The target was the ATP synthase epsilon chain from Chromobacterium violaceum.

Target sequence: MSKMRVEVVSTEQLIFSGEAEFVVAPATEGEIGVYPQHVPLLTRIKPGVLRLKVPGTKEEVLVAVSGGMMEVQPSLITVLADTAIRGEDLDEARANEAKRAAEDALKHATDDMSTAKAHAALAVAIAELKTLDYLKKRAH

Starting minibinder sequence: SITIEEIIKMVQEVGDELEEIEEKEKKSGGPSEESVKEQMEVLKKAEKELKKHGSAKGKAKILIKIVLKMLARMLPALAKKLKKLREQQQ

In silico complex, binder last:
Amino acid sequence: MSKMRVEVVSTEQLIFSGEAEFVVAPATEGEIGVYPQHVPLLTRIKPGVLRLKVPGTKEEVLVAVSGGMMEVQPSLITVLADTAIRGEDLDEARANEAKRAAEDALKHATDDMSTAKAHAALAVAIAELKTLDYLKKRAH
Amino acid sequence: SITIEEIIKMVQEVGDELEEIEEKEKKSGGPSEESVKEQMEVLKKAEKELKKHGSAKGKAKILIKIVLKMLARMLPALAKKLKKLREQQQ
Repeated sequence: MSKMRVEVVSTEQLIFSGEAEFVVAPATEGEIGVYPQHVPLLTRIKPGVLRLKVPGTKEEVLVAVSGGMMEVQPSLITVLADTAIRGEDLDEARANEAKRAAEDALKHATDDMSTAKAHAALAVAIAELKTLDYLKKRAH
Repeated sequence: SITIEEIIKMVQEVGDELEEIEEKEKKSGGPSEESVKEQMEVLKKAEKELKKHGSAKGKAKILIKIVLKMLARMLPALAKKLKKLREQQQ
């Protein structure tokens, strides 16, 4: 069974370090699936769900990512996420509140910096809610 | 000293520039010597800028090391691609 090393790193911590049989990432032009021995690639990722198929497990590891970059090598994937949180650590009530807070901040933003901060916060909340939605669909 | 946010912004800018080059490649029928040289220049510029921050501490230093390792892996891959393109055009 072919596998590759995957490291997912956010601004402050290592979110995932291990092996995967494949990775699905939210690239800017759509989802990209990566299997071992893929040619070298460096691509931007958008807010969404990073999915990792870990060897010997039935369920995928899910990571909510607010954006970042993914480097692909034949036996190594490195994801540098702006922010990232594993699906099992998500809280739907907190994610919904974060979305409302970000939307309110956008309504009250008065300059380019405050607008950019509000958009960044919204990207995080959307990625978390998409991940939670995926988890709900998987659980039924 | 450089912040984690500034490092991530630099990485985002690299991704944007690479995407622009890739879009031009798609419109012009694929990679060319010129487009691969542009990709290499984007990565070399980022590498040079990050190396200026050798005094960074803590998590910023760790992140810089990770990004520099990514660039160190990608640059030889592009150099091999450039060599193959030059051989095909001669």

All structures and binding outcomes here were computed predictions, not measurements.

## Round 1: V11S and L43F

Once V11S and L43F were introduced, predicted binding weakened, and the starting design remained the incumbent. In binder helix 1, V11 had rested against target M69 and L80, which the small, polar serine hardly reached. F43 in helix 2 gained packing against target L42, but apparently did not make up for that loss.

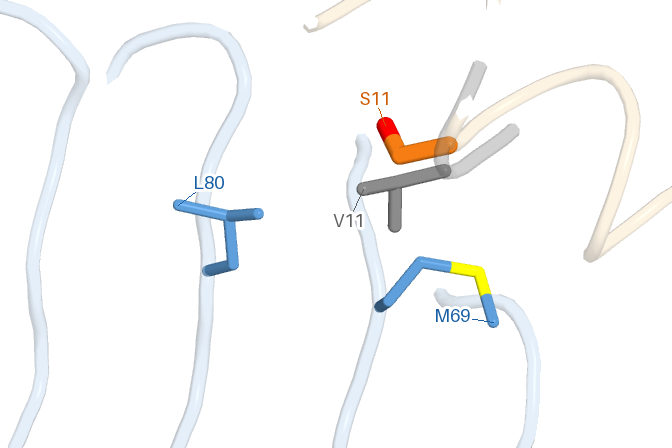
V11S beside target M69 and L80, with the old side chain gray, the new one orange and target residues blue. In every panel, a dashed line is a polar contact in that particular model; the description keeps to bonds found in a majority of the models.

## Round 2: G15A and K59R

Predicted binding by the G15A and K59R variant trailed far behind the incumbent's. Binder G15 had only grazed target M69, while K59 in helix 3 had formed a salt bridge with target E12. The variant could not be placed reliably on the target, so no contacts explained the drop.

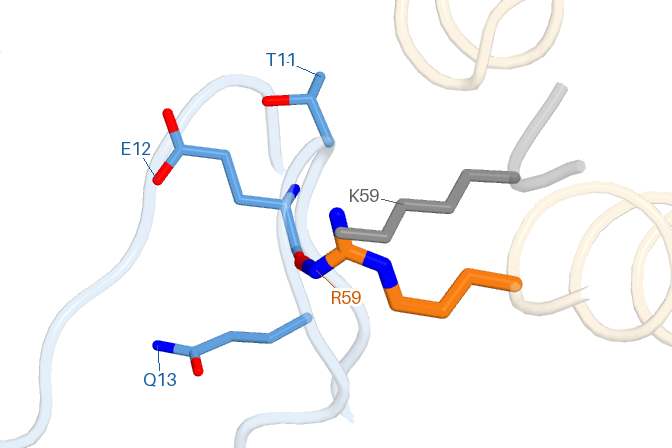
K59R with target T11, E12 and Q13.

## Round 3: Q12Y, L43I and M70N

The binder with Q12Y, L43I and M70N was predicted to underperform the incumbent badly. Binder Q12 had hydrogen-bonded to target D82, L43 had brushed target L42, and M70 had covered target E71, T78 and L80. No dependable complex emerged. A short, polar asparagine may have suited that strand surface poorly, though its effect was not isolated.

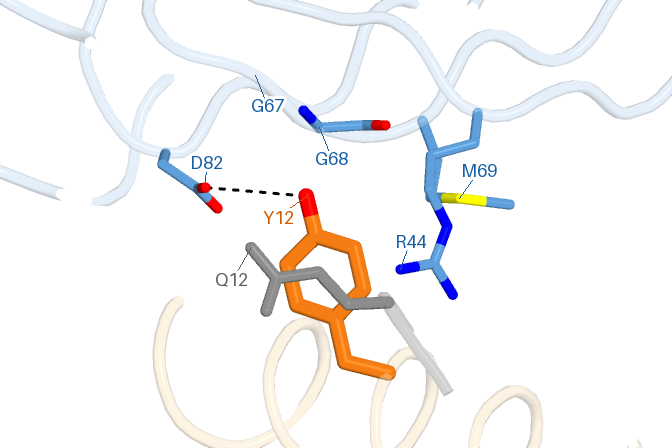
Q12Y with target R44, G68, M69 and D82.

## Round 4: D16E, E19I and E49K

Once D16E, E19I and E49K were made, modelled binding became much weaker. Binder D16 had formed a salt bridge with target R44, and E19 a hydrogen bond with target T28, while binder E49 had no lasting contact. Disturbing two polar links may have mattered, but the variant's placement was too uncertain to tell.

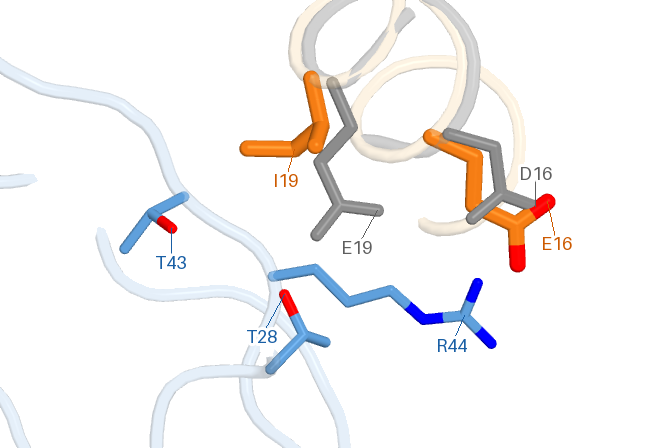
E19I and D16E, laid onto the earlier design's pose, with target T28, T43 and R44.

## Round 5: E19I

Computed binding by the E19I variant trailed that of the incumbent. The isoleucine leaned against target R44 but could not keep the glutamate's hydrogen bond to target T28. A like-charge pairing of binder E23 with target E29 also disappeared. Presumably the lost polar contact outweighed that relief in this design.

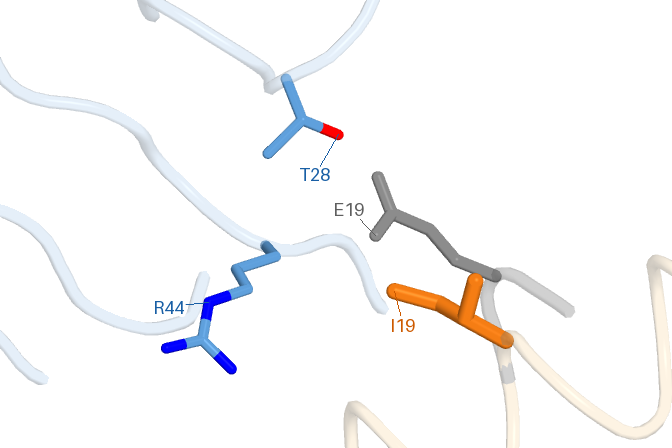
E19I with target T28 and R44.

## Round 6: K59R

The binder with K59R alone was predicted to outbind the incumbent by a wide margin, and replaced it. The arginine still lay against target E12, though without the lysine's salt bridge or its hydrogen bond to that residue's backbone. Binder L63 gained packing against target T11. These contacts did not readily explain so large a gain.

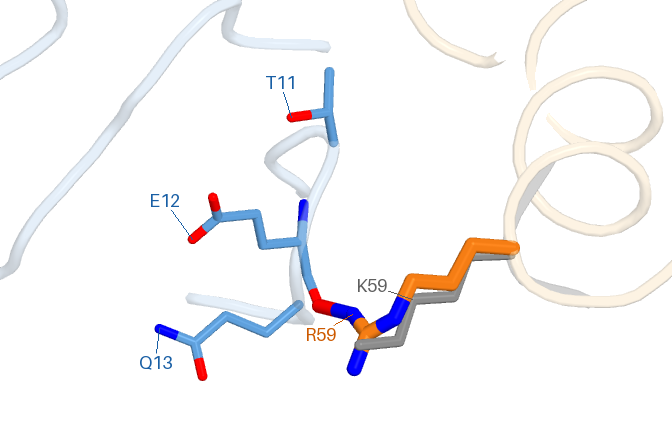
K59R beside target T11, E12 and Q13.

## Round 7: I66H

Once I66H was introduced, predicted affinity fell sharply. The histidine in helix 3 still touched target V9, a nonpolar strand residue that probably suited isoleucine better. Binder M70 gained contact with target L80, but binder V11 lost it, and binder L63 parted from target T11.

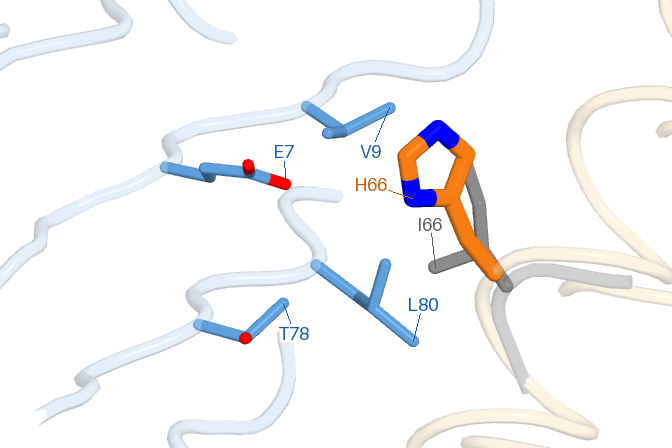
I66H with target E7, V9, T78 and L80.

## Round 8: M74Q

Modelled binding by the M74Q variant fell far short of the incumbent's. Binder M74 had nestled against target P40, L41, L42 and E71, and the variant had no convincing binding mode. Glutamine is about as long as methionine, suggesting that this largely hydrophobic patch needed nonpolar character as well as reach.

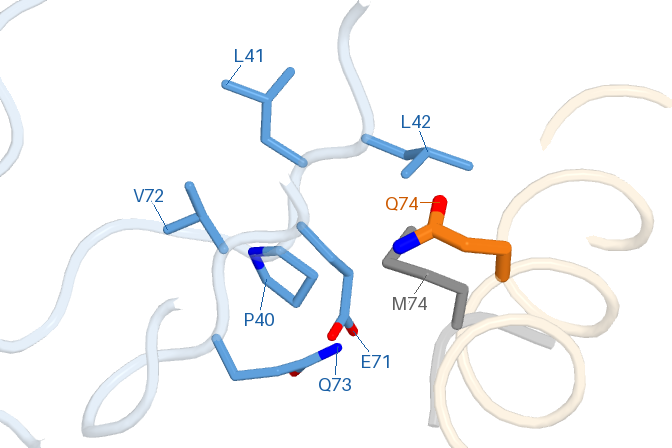
M74Q with target P40, L41, L42 and E71.

## Round 9: Q12K

The binder with Q12K roughly matched the incumbent in predicted binding and was not kept. A salt bridge replaced the hydrogen bond to target D82, while a hydrogen bond from the binder's backbone to target R44 was lost. Gain and loss may have cancelled.

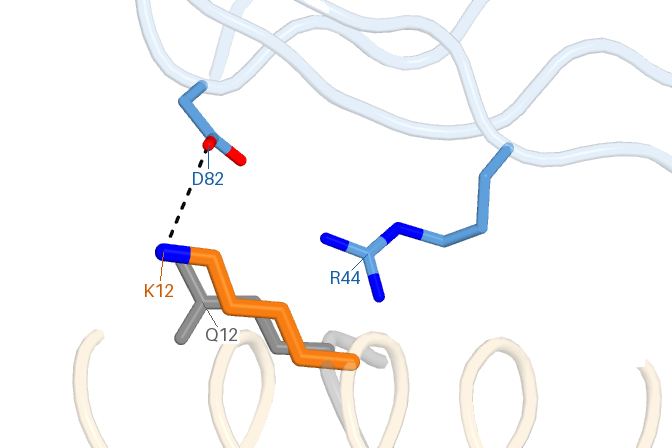
Q12K with target R44 and D82.

## Round 10: I4P and Q12K

Once I4P and Q12K were combined, the design became a tighter predicted binder and the new incumbent. Binder P4 touched target T11, as isoleucine had. This time K12 both bridged to target D82 and kept the backbone hydrogen bond to target R44, packing against them and target G68 despite the arginine's like charge. Binder I8 also reached target L80 and D82, although L63 and R73 in helix 3 lost some contacts. Since Q12K alone had been neutral, the proline may have helped helix 1 settle.

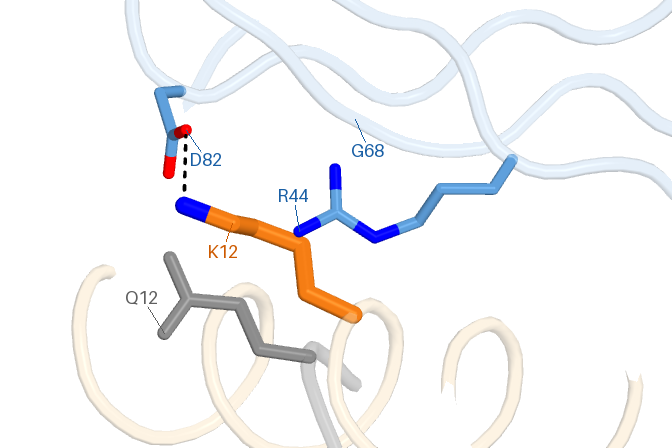
Q12K with target R44, G68 and D82.

## Round 11: V11A, G15A and E47Q

Predicted binding by the V11A, G15A and E47Q variant surpassed the incumbent's, and all three edits were carried forward. Binder A15 fitted against target L42, T43 and R44, where glycine had offered little. Binder A11 kept target M69 but lost L80, and binder Q47 made no stable contact.

Shrinking one side chain while enlarging another a turn away may have seated helix 1 better, as binder E19 gained a hydrogen bond to target T43. No edit could be credited alone. G15A had fared badly alongside K59R in round 2, so context seemed to matter.

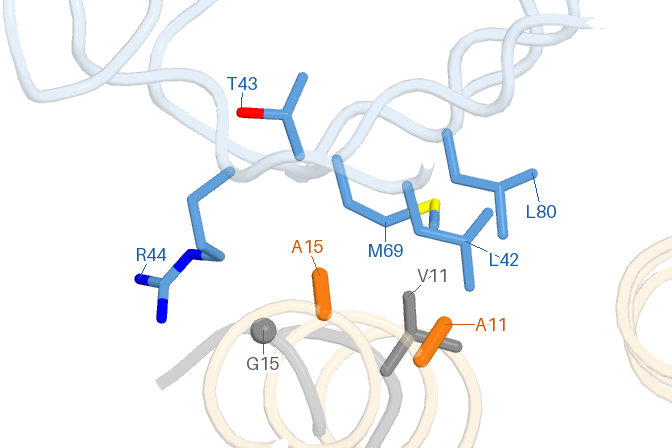
G15A and V11A with target L42, T43, R44, M69 and L80.

## Round 12: L18V and R59M

The binder with L18V and R59M about matched the incumbent in computed binding and was set aside. By now, binder R59 hydrogen-bonded to the backbone of target S10, T11 and Q13. Methionine gave up those bonds but preserved packing along target T11 to Q13, hinting that packing mattered more. The shorter binder V18 scarcely reached target L42.

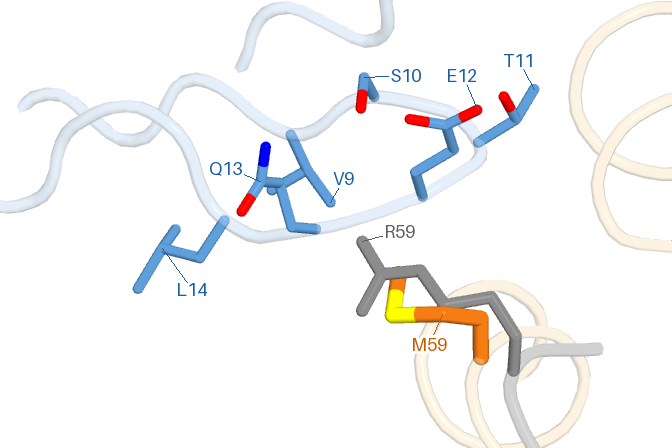
R59M with target S10, T11, E12 and Q13.

## Round 13: I8F, K12W and M74Y

Once I8F, K12W and M74Y were introduced, the design became a weaker predicted binder. Binder F8 spread onto target G68, A81 and D82, and Y74 retained target P40, L41 and L42. However, W12 lacked the salt bridge to target D82, and binder A15 lost target L42 and T43. The added bulk may have shifted helix 1.

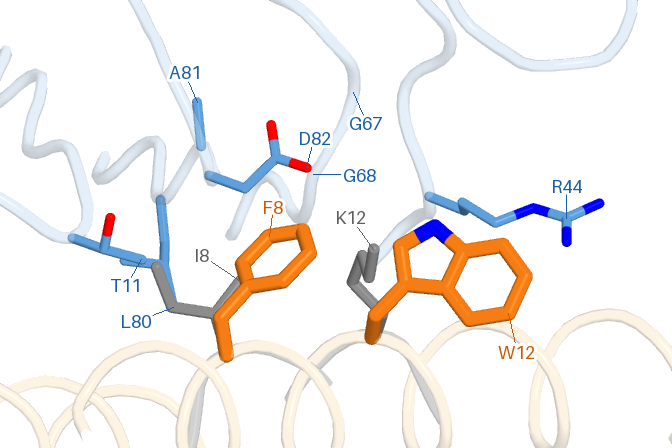
I8F and K12W with target T11, R44, G68, L80 and D82.

## Round 14: I8W, K12A and A15E

Modelled binding by the I8W, K12A and A15E variant lagged far behind the incumbent's. The edits enlarged a side chain facing target T11 and L80, removed the charge paired with target D82, and put an acid where alanine had met target L42. Any could have hurt, and no trustworthy structure was available to distinguish them.

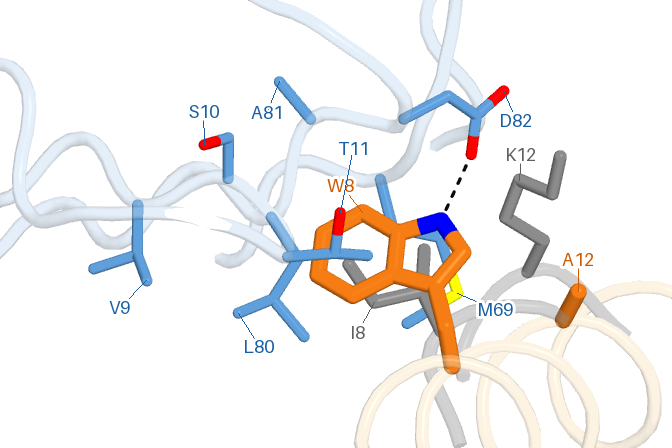
I8W and K12A with target T11, M69, L80 and D82.

## Round 15: E19L and V67A

The binder with E19L and V67A was predicted to roughly match the incumbent, which stayed. Leucine lost the glutamate's hydrogen bonds to target T43 and the R44 backbone, while binder position 67 only skimmed target L80 either way. New packing by binder I8 and K12 against target D82 may have compensated.

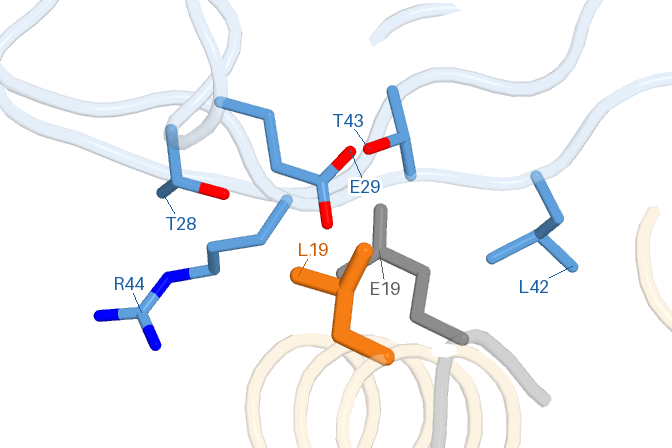
E19L with target T28, E29, T43 and R44.

## Round 16: P4I, R59K and M70L

Once P4I, R59K and M70L were made, expected binding dropped steeply. Two edits undid earlier changes facing the target loop around T11. The third put a branched leucine where flexible methionine had spanned target M69, E71, T78 and L80. No reliable complex resulted, but round 6 made losing the arginine a plausible contributor.

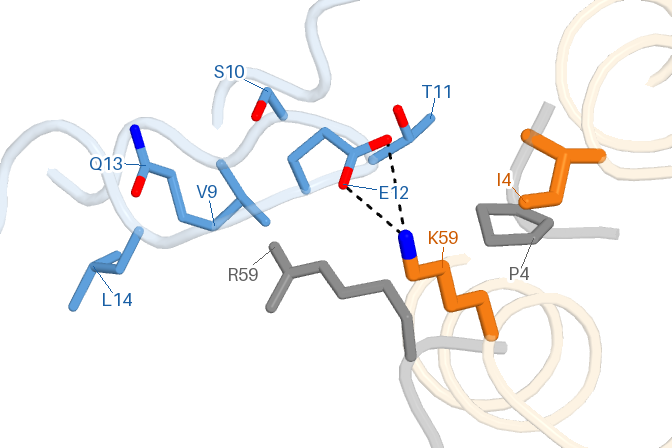
R59K and P4I with target S10, T11, E12 and Q13.

## Round 17: A15K and L63K

Predicted binding by the A15K and L63K variant fell far below the incumbent's. Binder A15 had sat against target L42, T43 and R44, and L63 had lightly touched target V9 to T11. The variant's position was uncertain, but a lysine at binder position 15 could have crowded the interface and repelled target R44.

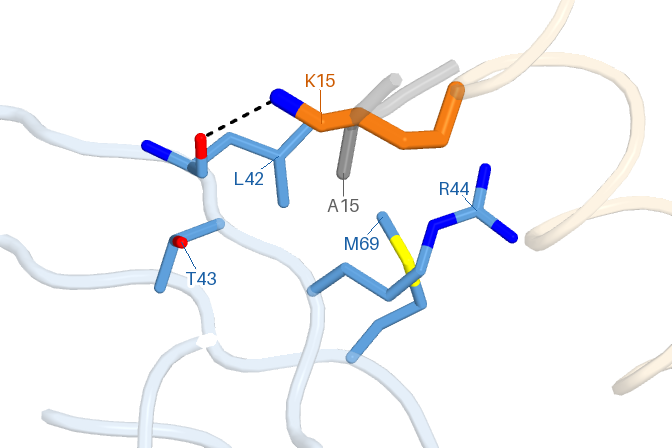
A15K with target L42, T43, R44 and M69.

## Round 18: K12W, V14Y and A77L

The binder with K12W, V14Y and A77L greatly underperformed the incumbent in the predictions. Binder Y14 found no lasting partner, and L77 met target P40 as alanine had. As in round 13, the salt bridge to target D82 vanished and binder A15 left target L42 and T43, casting suspicion on the shared K12W edit. A new salt bridge between binder K26 and target E29 apparently could not compensate.

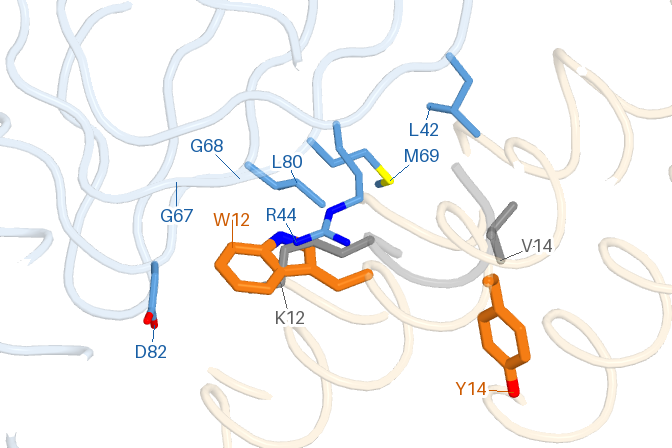
K12W and V14Y with target L42, R44, G68 and D82.

## Round 19: M70W

Once M70W was introduced, the design became a far weaker predicted binder. Tryptophan kept all of methionine's partners, reached target L42 and hydrogen-bonded to target E71. Yet binder M74 lost target L41 and L42, suggesting that the large ring displaced an important neighbour.

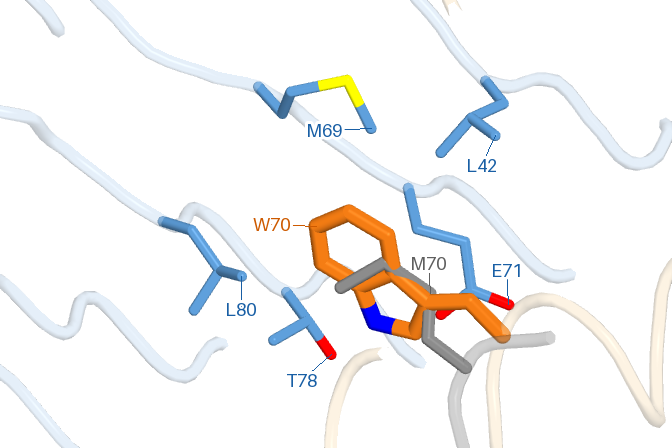
M70W with target L42, M69, E71, T78 and L80.

## What the predictions favored

The best design came from round 11. It carried I4P, V11A, Q12K, G15A, E47Q and K59R, had a confidently modelled interface, and was predicted to bind far better than the start.

Final sequence: SITPEEIIKMAKEVADELEEIEEKEKKSGGPSEESVKEQMEVLKKAQKELKKHGSAKGRAKILIKIVLKMLARMLPALAKKLKKLREQQQ

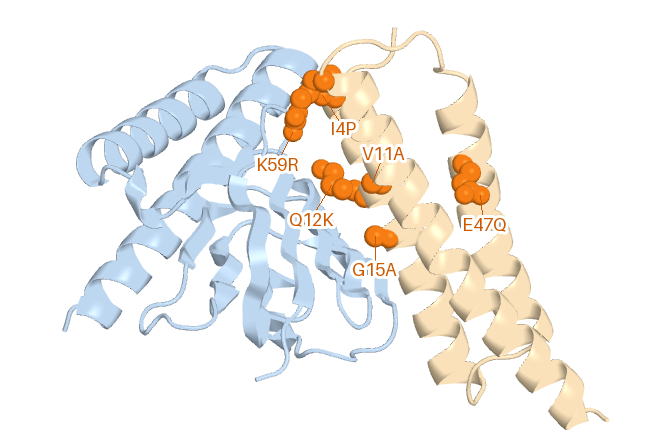
The final complex, with the target pale blue, the binder pale orange and side chains that differ from the start as orange spheres.

In binder helix 3, the predictions favored nonpolar side chains of moderate size: I66 against target V9, M70 across target M69, E71, T78 and L80, and M74 against target P40 to L42. At binder position 59, facing the target's T11 to Q13 loop, arginine was preferred to lysine when tested alone, and methionine appeared tolerable.

In helix 1, they favored a combination: P4 and I8 beside target T11, small alanines at 11 and 15 against the target's strands, and K12 paired with target D82. The acidic binder residues D16 and E19 met target R44 and T43, although the glutamate was replaceable in one combination.

The predictions disfavored the polar replacements at binder positions 66 and 74, tryptophan at 70, and variants carrying aromatic residues at 12 or long, charged ones at 15. Extra contacts from a larger side chain did not pay when its neighbours lost theirs.